Acyl-CoA Thioester Hydrolase and a Helix-and-Strand Minibinder: How Side Chains Shape an Interface

The target is an acyl-CoA thioester hydrolase from Sphaerotilaceae.

Target sequence: MVFYANYLKFFERGRTEWLRGLGFSQEALRRDEAAMFVVSDTTVRYLRPARLDDEVVVTVRLAESGKASLVIDQQALRGGEVLAEGRIRIGCVDAQTLRPRRIPPNLLASIGPA

Starting binder sequence: SASEVVELTLSLVDDLALRYVELGYDAESKHSWDDDGTVLNITLILIKAEIGEKIVIDIVVEIFYDEDDGGDDDNATVVITINVTITKN

Here is the predicted structure of the unmutated complex.
């Protein structure tokens, strides 16, 4: 019964791989820094449906970089055609208390300026 | 569980948005959590300018945790409120 791809899951996978490419995993951040990222705000613009067997490329572009949050622009693409666009705010929180905290400085250094 | 209800709700919003795209609407969703992470506000905006129609679907997902369990996801109560506004010019 599922006819369409879930773009939120595509975007989330893209962000996870982006962090891994910078040398950070969610597990290591939680274990070593007692930190985790949580999504606070998402906006999605839907342009075209995708099927589960489509080859979908997800882009990740840092739109804003703060001390405790990041804003990330993403596109889902099929053969150069934009299927959906997203803007996602992720916040850094303490993994145990869930209170806002600063993003680890070595992570901020790795992602660079917006 | 509360997490499963939230995930299902967001998936249904995506599916509904894409069904309207096939009918020629521009579709956008926004969702944000309150500071406590217990209220999720969802807005789906659907516009078909050629017929002057705008549909706004507002969904509020409220999660109530049992005080004794410290936020146990399996024992939470979830309340969903849906409002649909249609304007045609």
């Amino acid at each position: 019964m599922v006819f369409y791809a879930n773009y939120l899951k595509f975007f989330e996978r893209g962000r996870t791989e982006w962090l891994r490419g910078l040398g950070f995993s969610q597990e290591a951040l939680r274990r070593d820094e007692a930190a985790m990222f949580v999504v606070s705000d998402t906006t999605v613009r839907y342009l075209r449906p995708a099927r589960l067997d489509d080859e979908v490329v997800v882009t990740v572009r840092l739109a804003e970089s703060g001390k405790a949050s990041l804003v990330i622009d993403q596109q889902a693409l099929r053969g150069g055609e934009v299927l959906a666009e997203g803007r996602i705010r992720i916040g850094c929180v303490d993994a145990q208390t869930l209170r806002p905290r600063r993003i680890p400085p070595n992570l901020l250094a790795s992602i660079g300026p917006a | 569980s509360a997490s499963e209800v939230v995930e299902l709700t967001l998936s249904l919003v995506d599916d509904l948005a894409l069904r309207y795209v096939e009918l020629g609407y521009d579709a956008e969703s926004k969702h944000s959590w309150d500071d406590d992470g217990t209220v999720l506000n969802i807005t789906l905006i659907l516009i078909k300018a050629e017929i002057g129609e705008k549909i706004v679907i507002d969904i509020v997902v409220e999660i109530f945790y049992d005080e004794d369990d410290g936020g146990d996801d399996d024992n939470a109560t979830v309340v969903i409120t849906i409002n649909v506004t249609i304007t045609k010019n």

Every structure and every effect on binding described here is computed, by comparing modelled interfaces, and none has been measured in the laboratory.

The first mutant carries alanine in place of Glu22, a residue on the binder's first helix. Following this substitution, binding to the target is predicted to be reduced. In the parent, the starting design, Glu22 hydrogen-bonds to the target's Tyr4 and rests against Tyr4 and Pro49. The mutant gives no pose reliable enough to show what replaces these contacts. Alanine's short, nonpolar side chain cannot form the hydrogen bond, which probably accounts for part of the loss. The parent keeps Glu22.

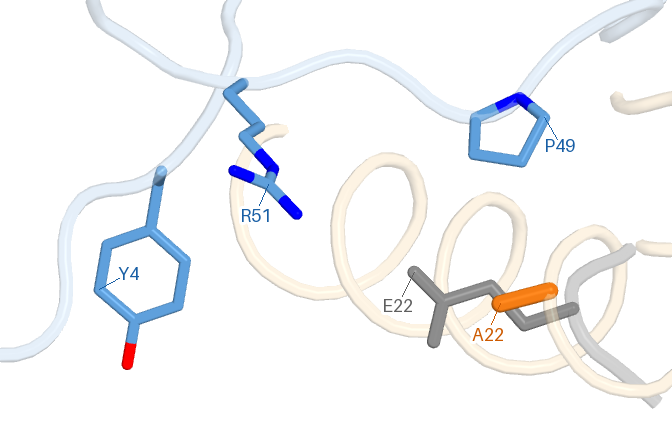
Alanine in place of Glu22, with the old side chain in gray, the new one in orange and the target's Tyr4, Pro49 and Arg51 in blue. Dashes in these pictures mark polar contacts in a single prediction; a bond that most other predictions lack is treated as absent in the text.

The next mutant combines three substitutions: proline in place of Asp15 on the first helix, and leucine in place of Ala27 and asparagine in place of His31, both on the first strand. Binding of this binder to the target, given all three, is predicted to drop sharply. In the parent, Asp15 only grazes the target's Tyr4. Ala27 pairs backbone to backbone with Tyr46 and also touches its side chain, while His31 pairs in the same way with Thr42 and lies against Leu8. No dependable pose emerges for the mutant. Proline fits poorly within a helix, so it may contribute, but the three effects cannot be separated. The starting design remains the parent.

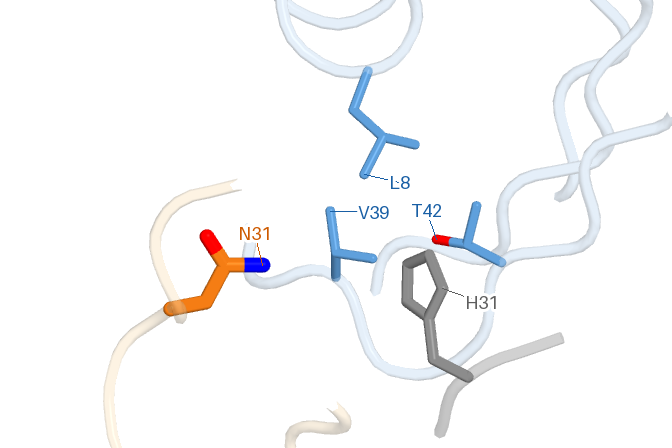
Asparagine in place of His31, laid onto the earlier design's pose, near the target's Leu8, Val39 and Thr42.

Val21 sits further along the first helix, where it packs against the target's Tyr46. In this binder, tyrosine in place of Val21 is predicted to reduce binding by a large margin. The model does not place the mutant with any confidence, so its new contacts cannot be described. Tyrosine is much larger than valine, and a likely reason is that this part of the interface has little room for the added ring. Val21 stays in the parent.

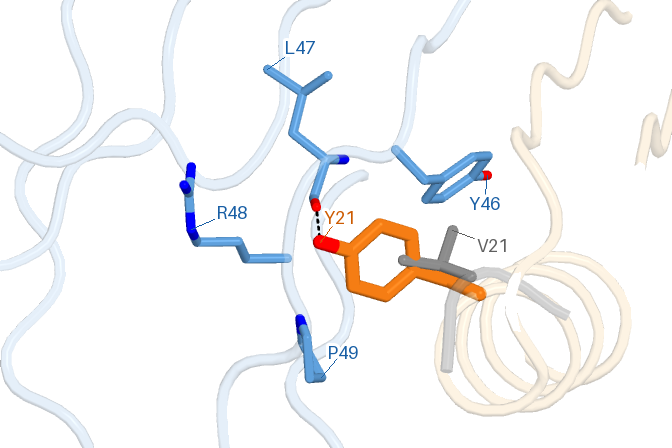
Tyrosine in place of Val21, with the target's Tyr46, Leu47, Arg48 and Pro49.

Asp15 now changes by itself. Under the variant with asparagine in place of Asp15, interaction with the target is predicted to be favoured, by a clear but not large margin. The aspartate makes only slight contact with the target's Tyr4, whereas the asparagine packs against that ring. The two side chains are nearly the same size, but asparagine carries no charge, and it may therefore sit more comfortably beside an aromatic residue. Asn15 is carried forward, and the design that holds it becomes the parent.

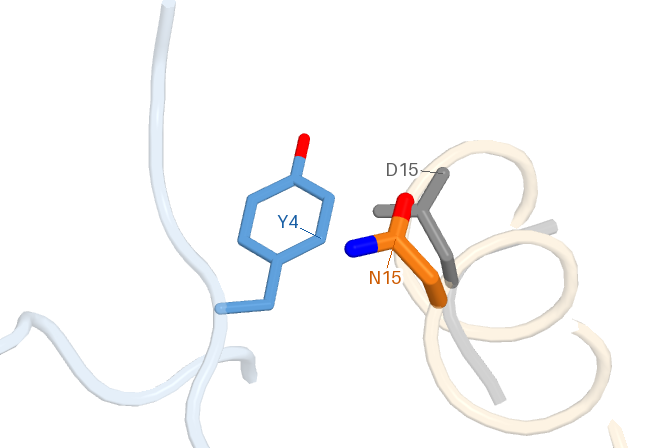
Asparagine in place of Asp15, beside the target's Tyr4.

Another triple mutant has arginine in place of Asp14, glutamate in place of Leu18 and histidine in place of Arg19, all on the first helix. Following these substitutions, binding to the target is predicted to be greatly reduced. In the parent, Asp14 hydrogen-bonds to the target's Tyr46 and packs on Tyr46 and Leu8. Arg14 instead bonds to the backbone of Tyr4 and lies against Tyr7 and Tyr46. Leu18 covers Tyr4, Tyr7, Tyr46 and Pro49, but Glu18 keeps only Pro49. Arg19 packs on Tyr4, and His19 has no lasting contact. Elsewhere, Glu22 loses its contacts with Tyr4, and Trp33 loses its backbone pairing with Ser40. Putting a charged side chain where leucine met several nonpolar surfaces is a plausible part of the cause, though no single substitution can be blamed. The parent is unchanged.

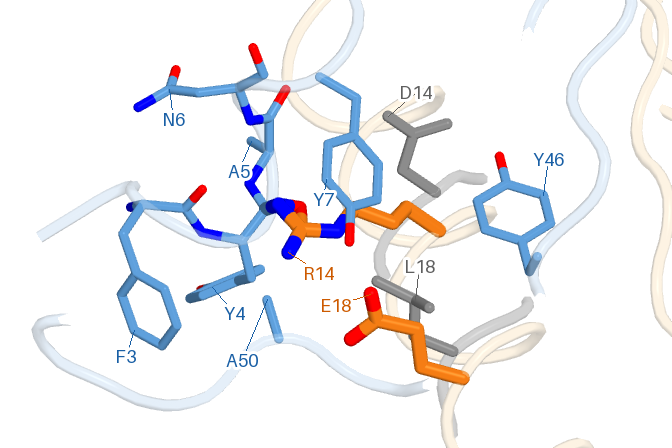
Glutamate in place of Leu18 and arginine in place of Asp14, with the target's Tyr4, Tyr7 and Tyr46 among the residues drawn.

Ala17 faces the target's Tyr46 from the middle of the first helix. Binding of this binder to the target, given valine in place of Ala17, is predicted to fall steeply. Alanine packs against the tyrosine in the parent, while the mutant yields no pose that can be trusted. Valine is just as nonpolar but bulkier, which suggests that size, not polarity, is the difficulty. Ala17 is retained.

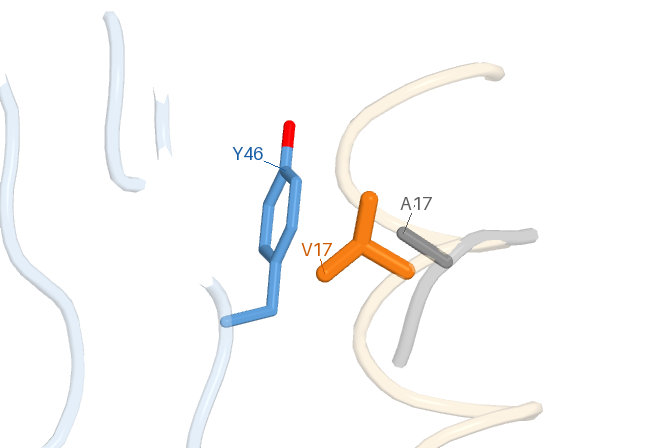
Valine in place of Ala17, laid onto the earlier design's pose, facing the target's Tyr46.

The following mutant has tyrosine in place of Leu18, tyrosine in place of Arg19 and isoleucine in place of Val21. In this binder, the three substitutions together are predicted to reduce binding severely. The parent's Leu18 reaches the target's Tyr4, Tyr7, Tyr46 and Pro49, its Arg19 lies on Tyr4, and its Val21 lies on Tyr46. How the mutant would rearrange these contacts is unclear, because its modelled position is unreliable. All three positions are in close contact with the target, so the combined change in size and shape may be hard to absorb. The effect belongs to the group, and the parent stands.

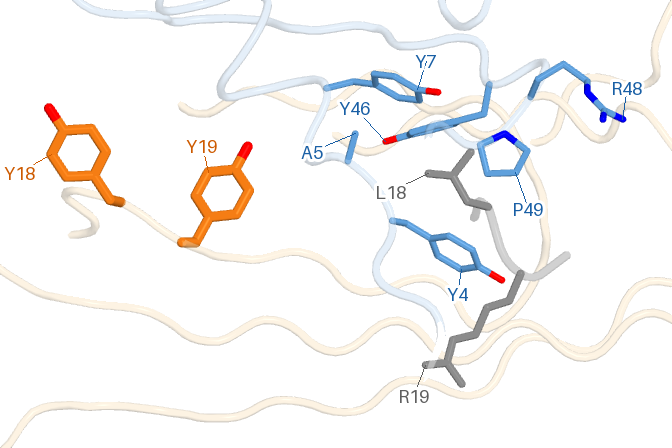
Tyrosine in place of Leu18 and of Arg19, laid onto the earlier design's pose, with the target's Tyr4, Tyr7, Tyr46 and Pro49 among the residues drawn.

Position 14 is now changed alone. Under the variant with glutamine in place of Asp14, interaction with the target is predicted to be strongly favoured. Aspartate's hydrogen bond to the target's Tyr46 and its contact with Leu8 disappear. Gln14 still packs on Tyr46, and its side chain now hydrogen-bonds to the backbone of Ala5 and of Tyr7. Glutamine is longer than aspartate and uncharged, and that extra reach probably lets it engage the exposed backbone. Gln14 joins Asn15 in the new parent.

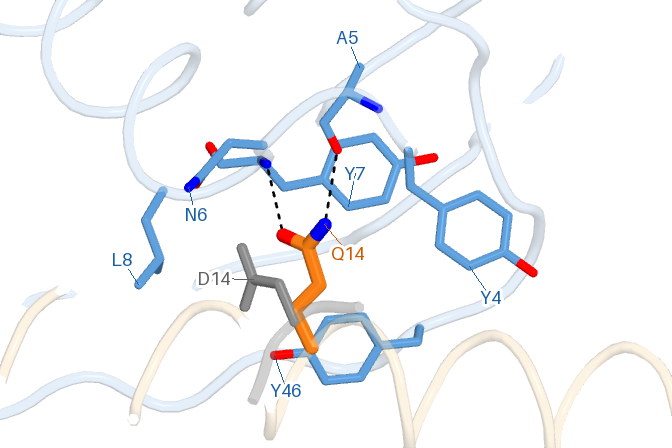
Glutamine in place of Asp14, with the target's Ala5, Tyr7 and Tyr46 among the residues drawn.

Leu18 is next tested without companions. Following lysine in place of Leu18, binding to the target is predicted to be greatly reduced. Lys18 hydrogen-bonds to the backbone of the target's Ala5 and touches Tyr7, but it gives up the packing that leucine has on Tyr4, Tyr46 and Pro49. Around it, Gln14 gains contact with Tyr7, and Val21 gains contact with Arg48 and Pro49, while Glu22 loses its hydrogen bond to Tyr4. A charged chain is probably a poor substitute for a nonpolar one among these rings, and the new contacts do not make up for it. Leu18 remains.

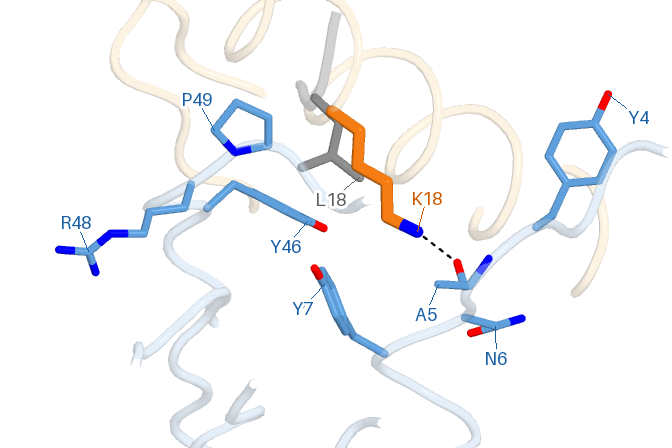
Lysine in place of Leu18, with the target's Tyr4, Ala5, Tyr7, Tyr46 and Pro49 among the residues drawn.

Three more substitutions arrive together: glutamate in place of Ser11 on the first helix, and isoleucine in place of Glu28 and arginine in place of Ser32 on the first strand. Binding of this binder to the target, given this set, is predicted to rise clearly. Ser11 has no lasting contact, but Glu11 packs on the target's Val2. Glu28 lies against Thr43, whereas Ile28 lies against Arg45. Ser32 touches Asp41, and Arg32 keeps that contact and adds a salt bridge. The pairing of opposite charges is the most readily explained gain, though the share due to each change is unknown. Glu11, Ile28 and Arg32 all pass into the parent.

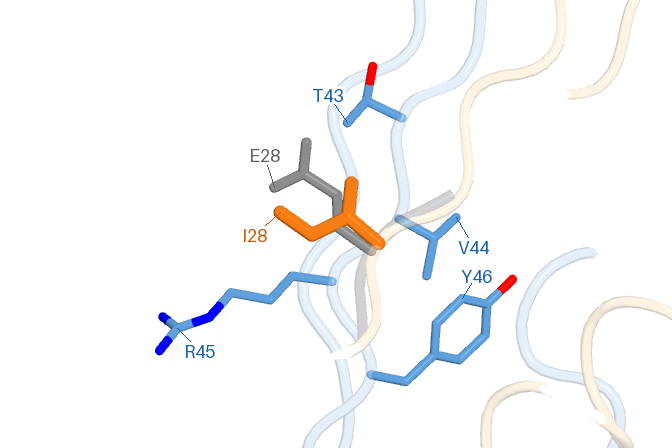
Isoleucine in place of Glu28, with the target's Thr43, Val44, Arg45 and Tyr46.

The next mutant has lysine in place of Glu11, arginine in place of Glu22 and tyrosine in place of Ser29. In this binder, the combination is predicted to reduce binding heavily. Lys11 packs on the target's Phe3 instead of Val2. Arg22 stays against Pro49 but loses the hydrogen bond that Glu22 makes to Tyr4. Tyr29 keeps the strand's backbone pairing with Val44 and spreads over Leu8, Val44 and Tyr46, yet it lacks the hydrogen bond from Ser29 to Tyr46. Nearby, Leu12 gains Phe3 and His31 gains a hydrogen bond to Thr42, while His31 leaves Leu8 and Ala27 no longer packs on Tyr46. The lost hydrogen bonds may matter more than the added surface, but the three changes cannot be told apart. The parent stays as it is.

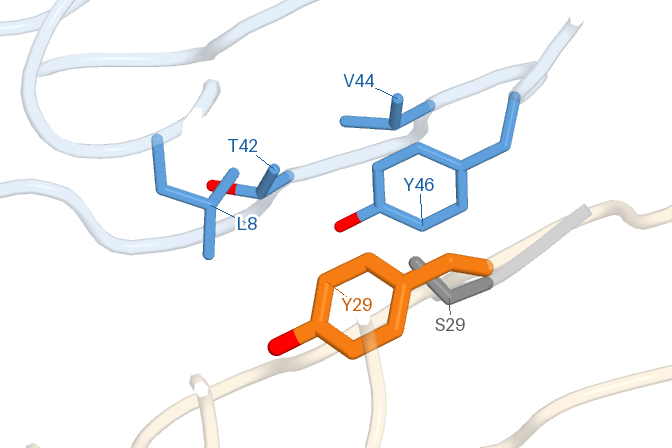
Tyrosine in place of Ser29, with the target's Leu8, Thr42, Val44 and Tyr46.

Ile80 belongs to the binder's fourth strand, away from the target. Under the variant with valine in place of Ile80, interaction with the target is predicted to be essentially unaffected. Neither side chain has a lasting contact with the target, and the two are similar in size and polarity, which fits the result. Ile80 is kept.

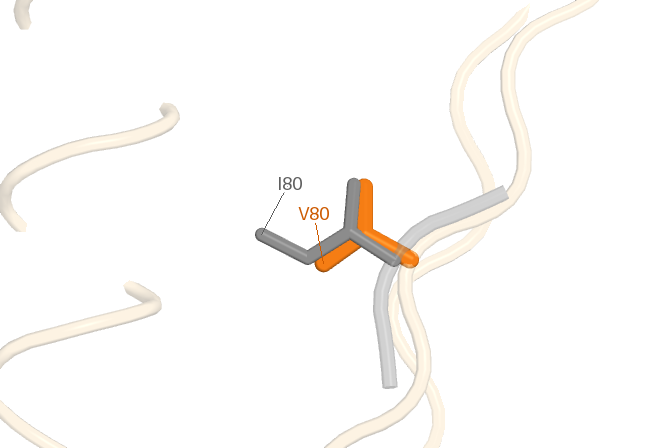
Valine in place of Ile80, with no target residue close enough to be drawn.

Lys30 lies on the first strand, next to the target's Thr43. Following glutamate in place of Lys30, binding to the target is predicted to be about unaltered, even though the charge is reversed. Both side chains pack on Thr43. Since threonine is uncharged, it probably gives neither sign of charge an advantage. The parent retains Lys30.

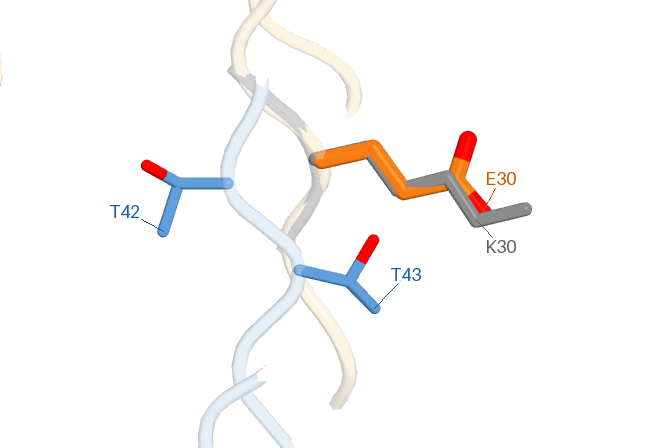
Glutamate in place of Lys30, with the target's Thr42 and Thr43.

Ala49 is in a loop of the binder. Binding of this binder to the target, given lysine in place of Ala49, is predicted to stay roughly level. Neither residue has a steady contact with the target, so the new charge probably has little there to act on. Ala49 stays.

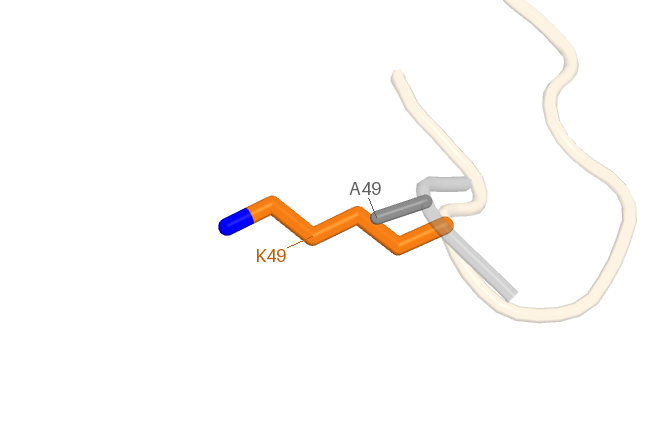
Lysine in place of Ala49, with no target residue close enough to be drawn.

Position 17 is tested again, now in the improved parent. In this binder, isoleucine in place of Ala17 is predicted to reduce binding, plainly but not drastically. Ile17 still packs on the target's Tyr46, as alanine does. Around it, however, Leu10 loses Leu8 and Gln14 loses its packing on Tyr46, while Val21 gains Arg48. As with valine, the likely problem is bulk, which here appears to disturb neighbouring contacts. Ala17 is kept once more.

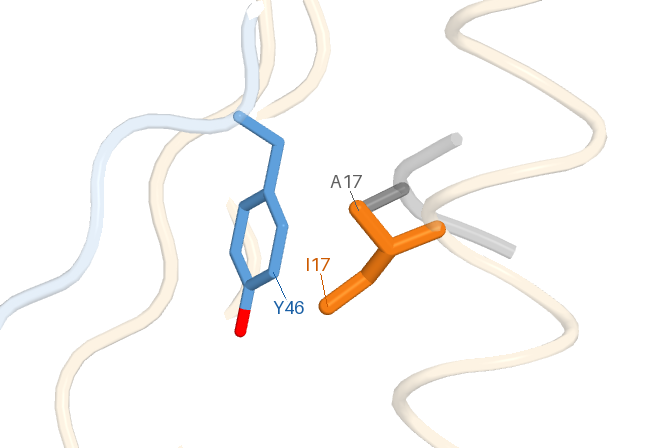
Isoleucine in place of Ala17, facing the target's Tyr46.

Gly71 is another loop residue with no steady contact with the target. Under the variant with arginine in place of Gly71, interaction with the target is predicted to be largely unaffected. The longer side chain does reach the target's Leu98 and pack on it. A charged residue probably gains little from a nonpolar partner, so one added contact need not mean tighter predicted binding. Gly71 remains.

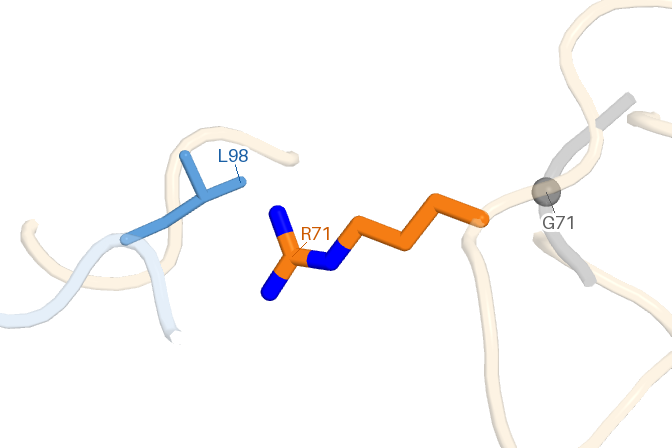
Arginine in place of Gly71, near the target's Leu98.

Thr77 sits on the fourth strand. Following glutamate in place of Thr77, binding to the target is predicted to be practically unaltered. Neither the threonine nor the glutamate has a lasting contact with the target, which is the simplest explanation. The parent does not change.

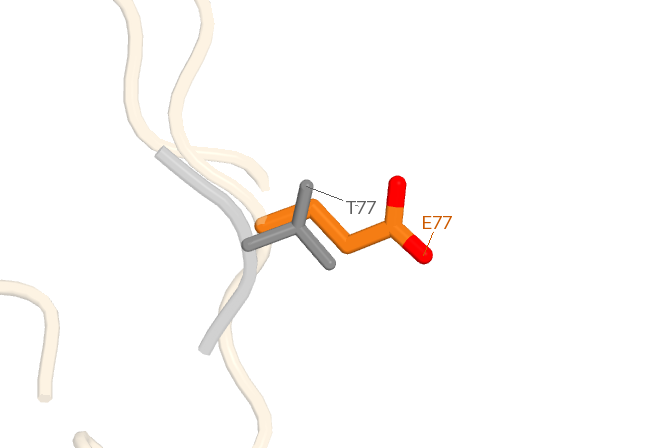
Glutamate in place of Thr77, with no target residue close enough to be drawn.

Arg19, on the first helix, packs on the target's Tyr4. Binding of this binder to the target, given leucine in place of Arg19, is predicted to hold about level. Leu19 makes only slight contact with Tyr4, so the arginine's packing there seems to add little. Arg19 stays in the parent.

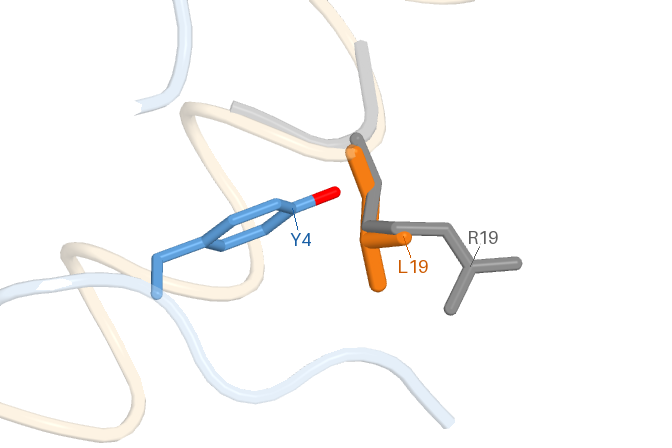
Leucine in place of Arg19, near the target's Tyr4.

Leu10 lies near the start of the same helix, against the target's Leu8. In this binder, isoleucine in place of Leu10 is predicted to leave binding much as it was. Ile10 has a weaker hold on Leu8, and His31 loses its contact with that residue too. These contacts are probably peripheral, since thinning them costs so little. Leu10 is kept.

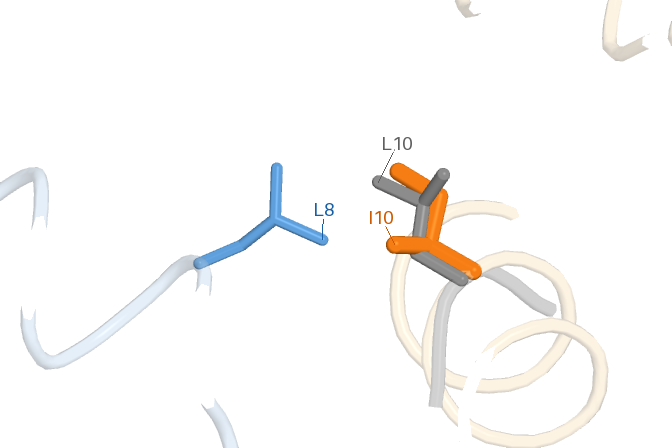
Isoleucine in place of Leu10, near the target's Leu8.

The overall best design is therefore the parent that carries Glu11, Gln14, Asn15, Ile28 and Arg32. Its predicted binding is far better than that of the starting design, and its interface is modelled with confidence.

Final binder sequence: SASEVVELTLELVQNLALRYVELGYDAISKHRWDDDGTVLNITLILIKAEIGEKIVIDIVVEIFYDEDDGGDDDNATVVITINVTITKN

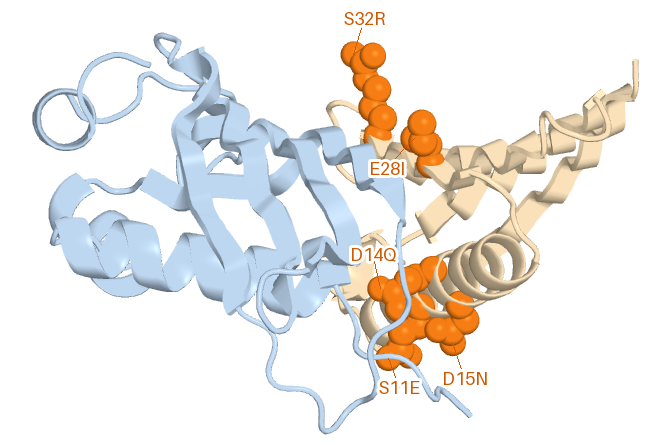
The whole final complex, with the target in pale blue, the binder in pale orange and the side chains that differ from the start shown as orange spheres.

For this target, the predictions favour a binder that sets one helix against Tyr4, Tyr7, Tyr46 and Pro49 and runs one strand alongside target residues 40 to 46. On the helix, position 18 calls for a nonpolar side chain of leucine's shape: lysine alone is predicted to be very costly, and glutamate and tyrosine appear only in poor combinations. Position 17 needs to stay as small as alanine, because both valine and isoleucine weaken predicted binding. Position 21 suits valine, and tyrosine there is strongly disfavoured.

Polar side chains matter where they have a partner. Glutamine at position 14 reaches the target's backbone at Ala5 and Tyr7 and brings the largest single gain, while asparagine at position 15 improves on aspartate beside Tyr4. Glutamate at position 22 is worth keeping for its hydrogen bond to Tyr4, since alanine weakens predicted binding.

On the strand, Ala27, Ser29, His31 and Trp33 pair through their backbones with Tyr46, Val44, Thr42 and Ser40. Changes to the first three were tried only within groups that did badly, so caution is wiser than a firm rule. Arginine at position 32 suits the acidic Asp41, but its benefit is not separated from those of Glu11 and Ile28.

Other positions are more forgiving. Single changes at 10, 19 and 30 make little predicted difference, as do those tried at 49, 71, 77 and 80, away from the main contact surface. What the predictions advise against is bulk beside Tyr46 at positions 17 and 21, charge in place of Leu18, and the loss of Glu22's hydrogen bond.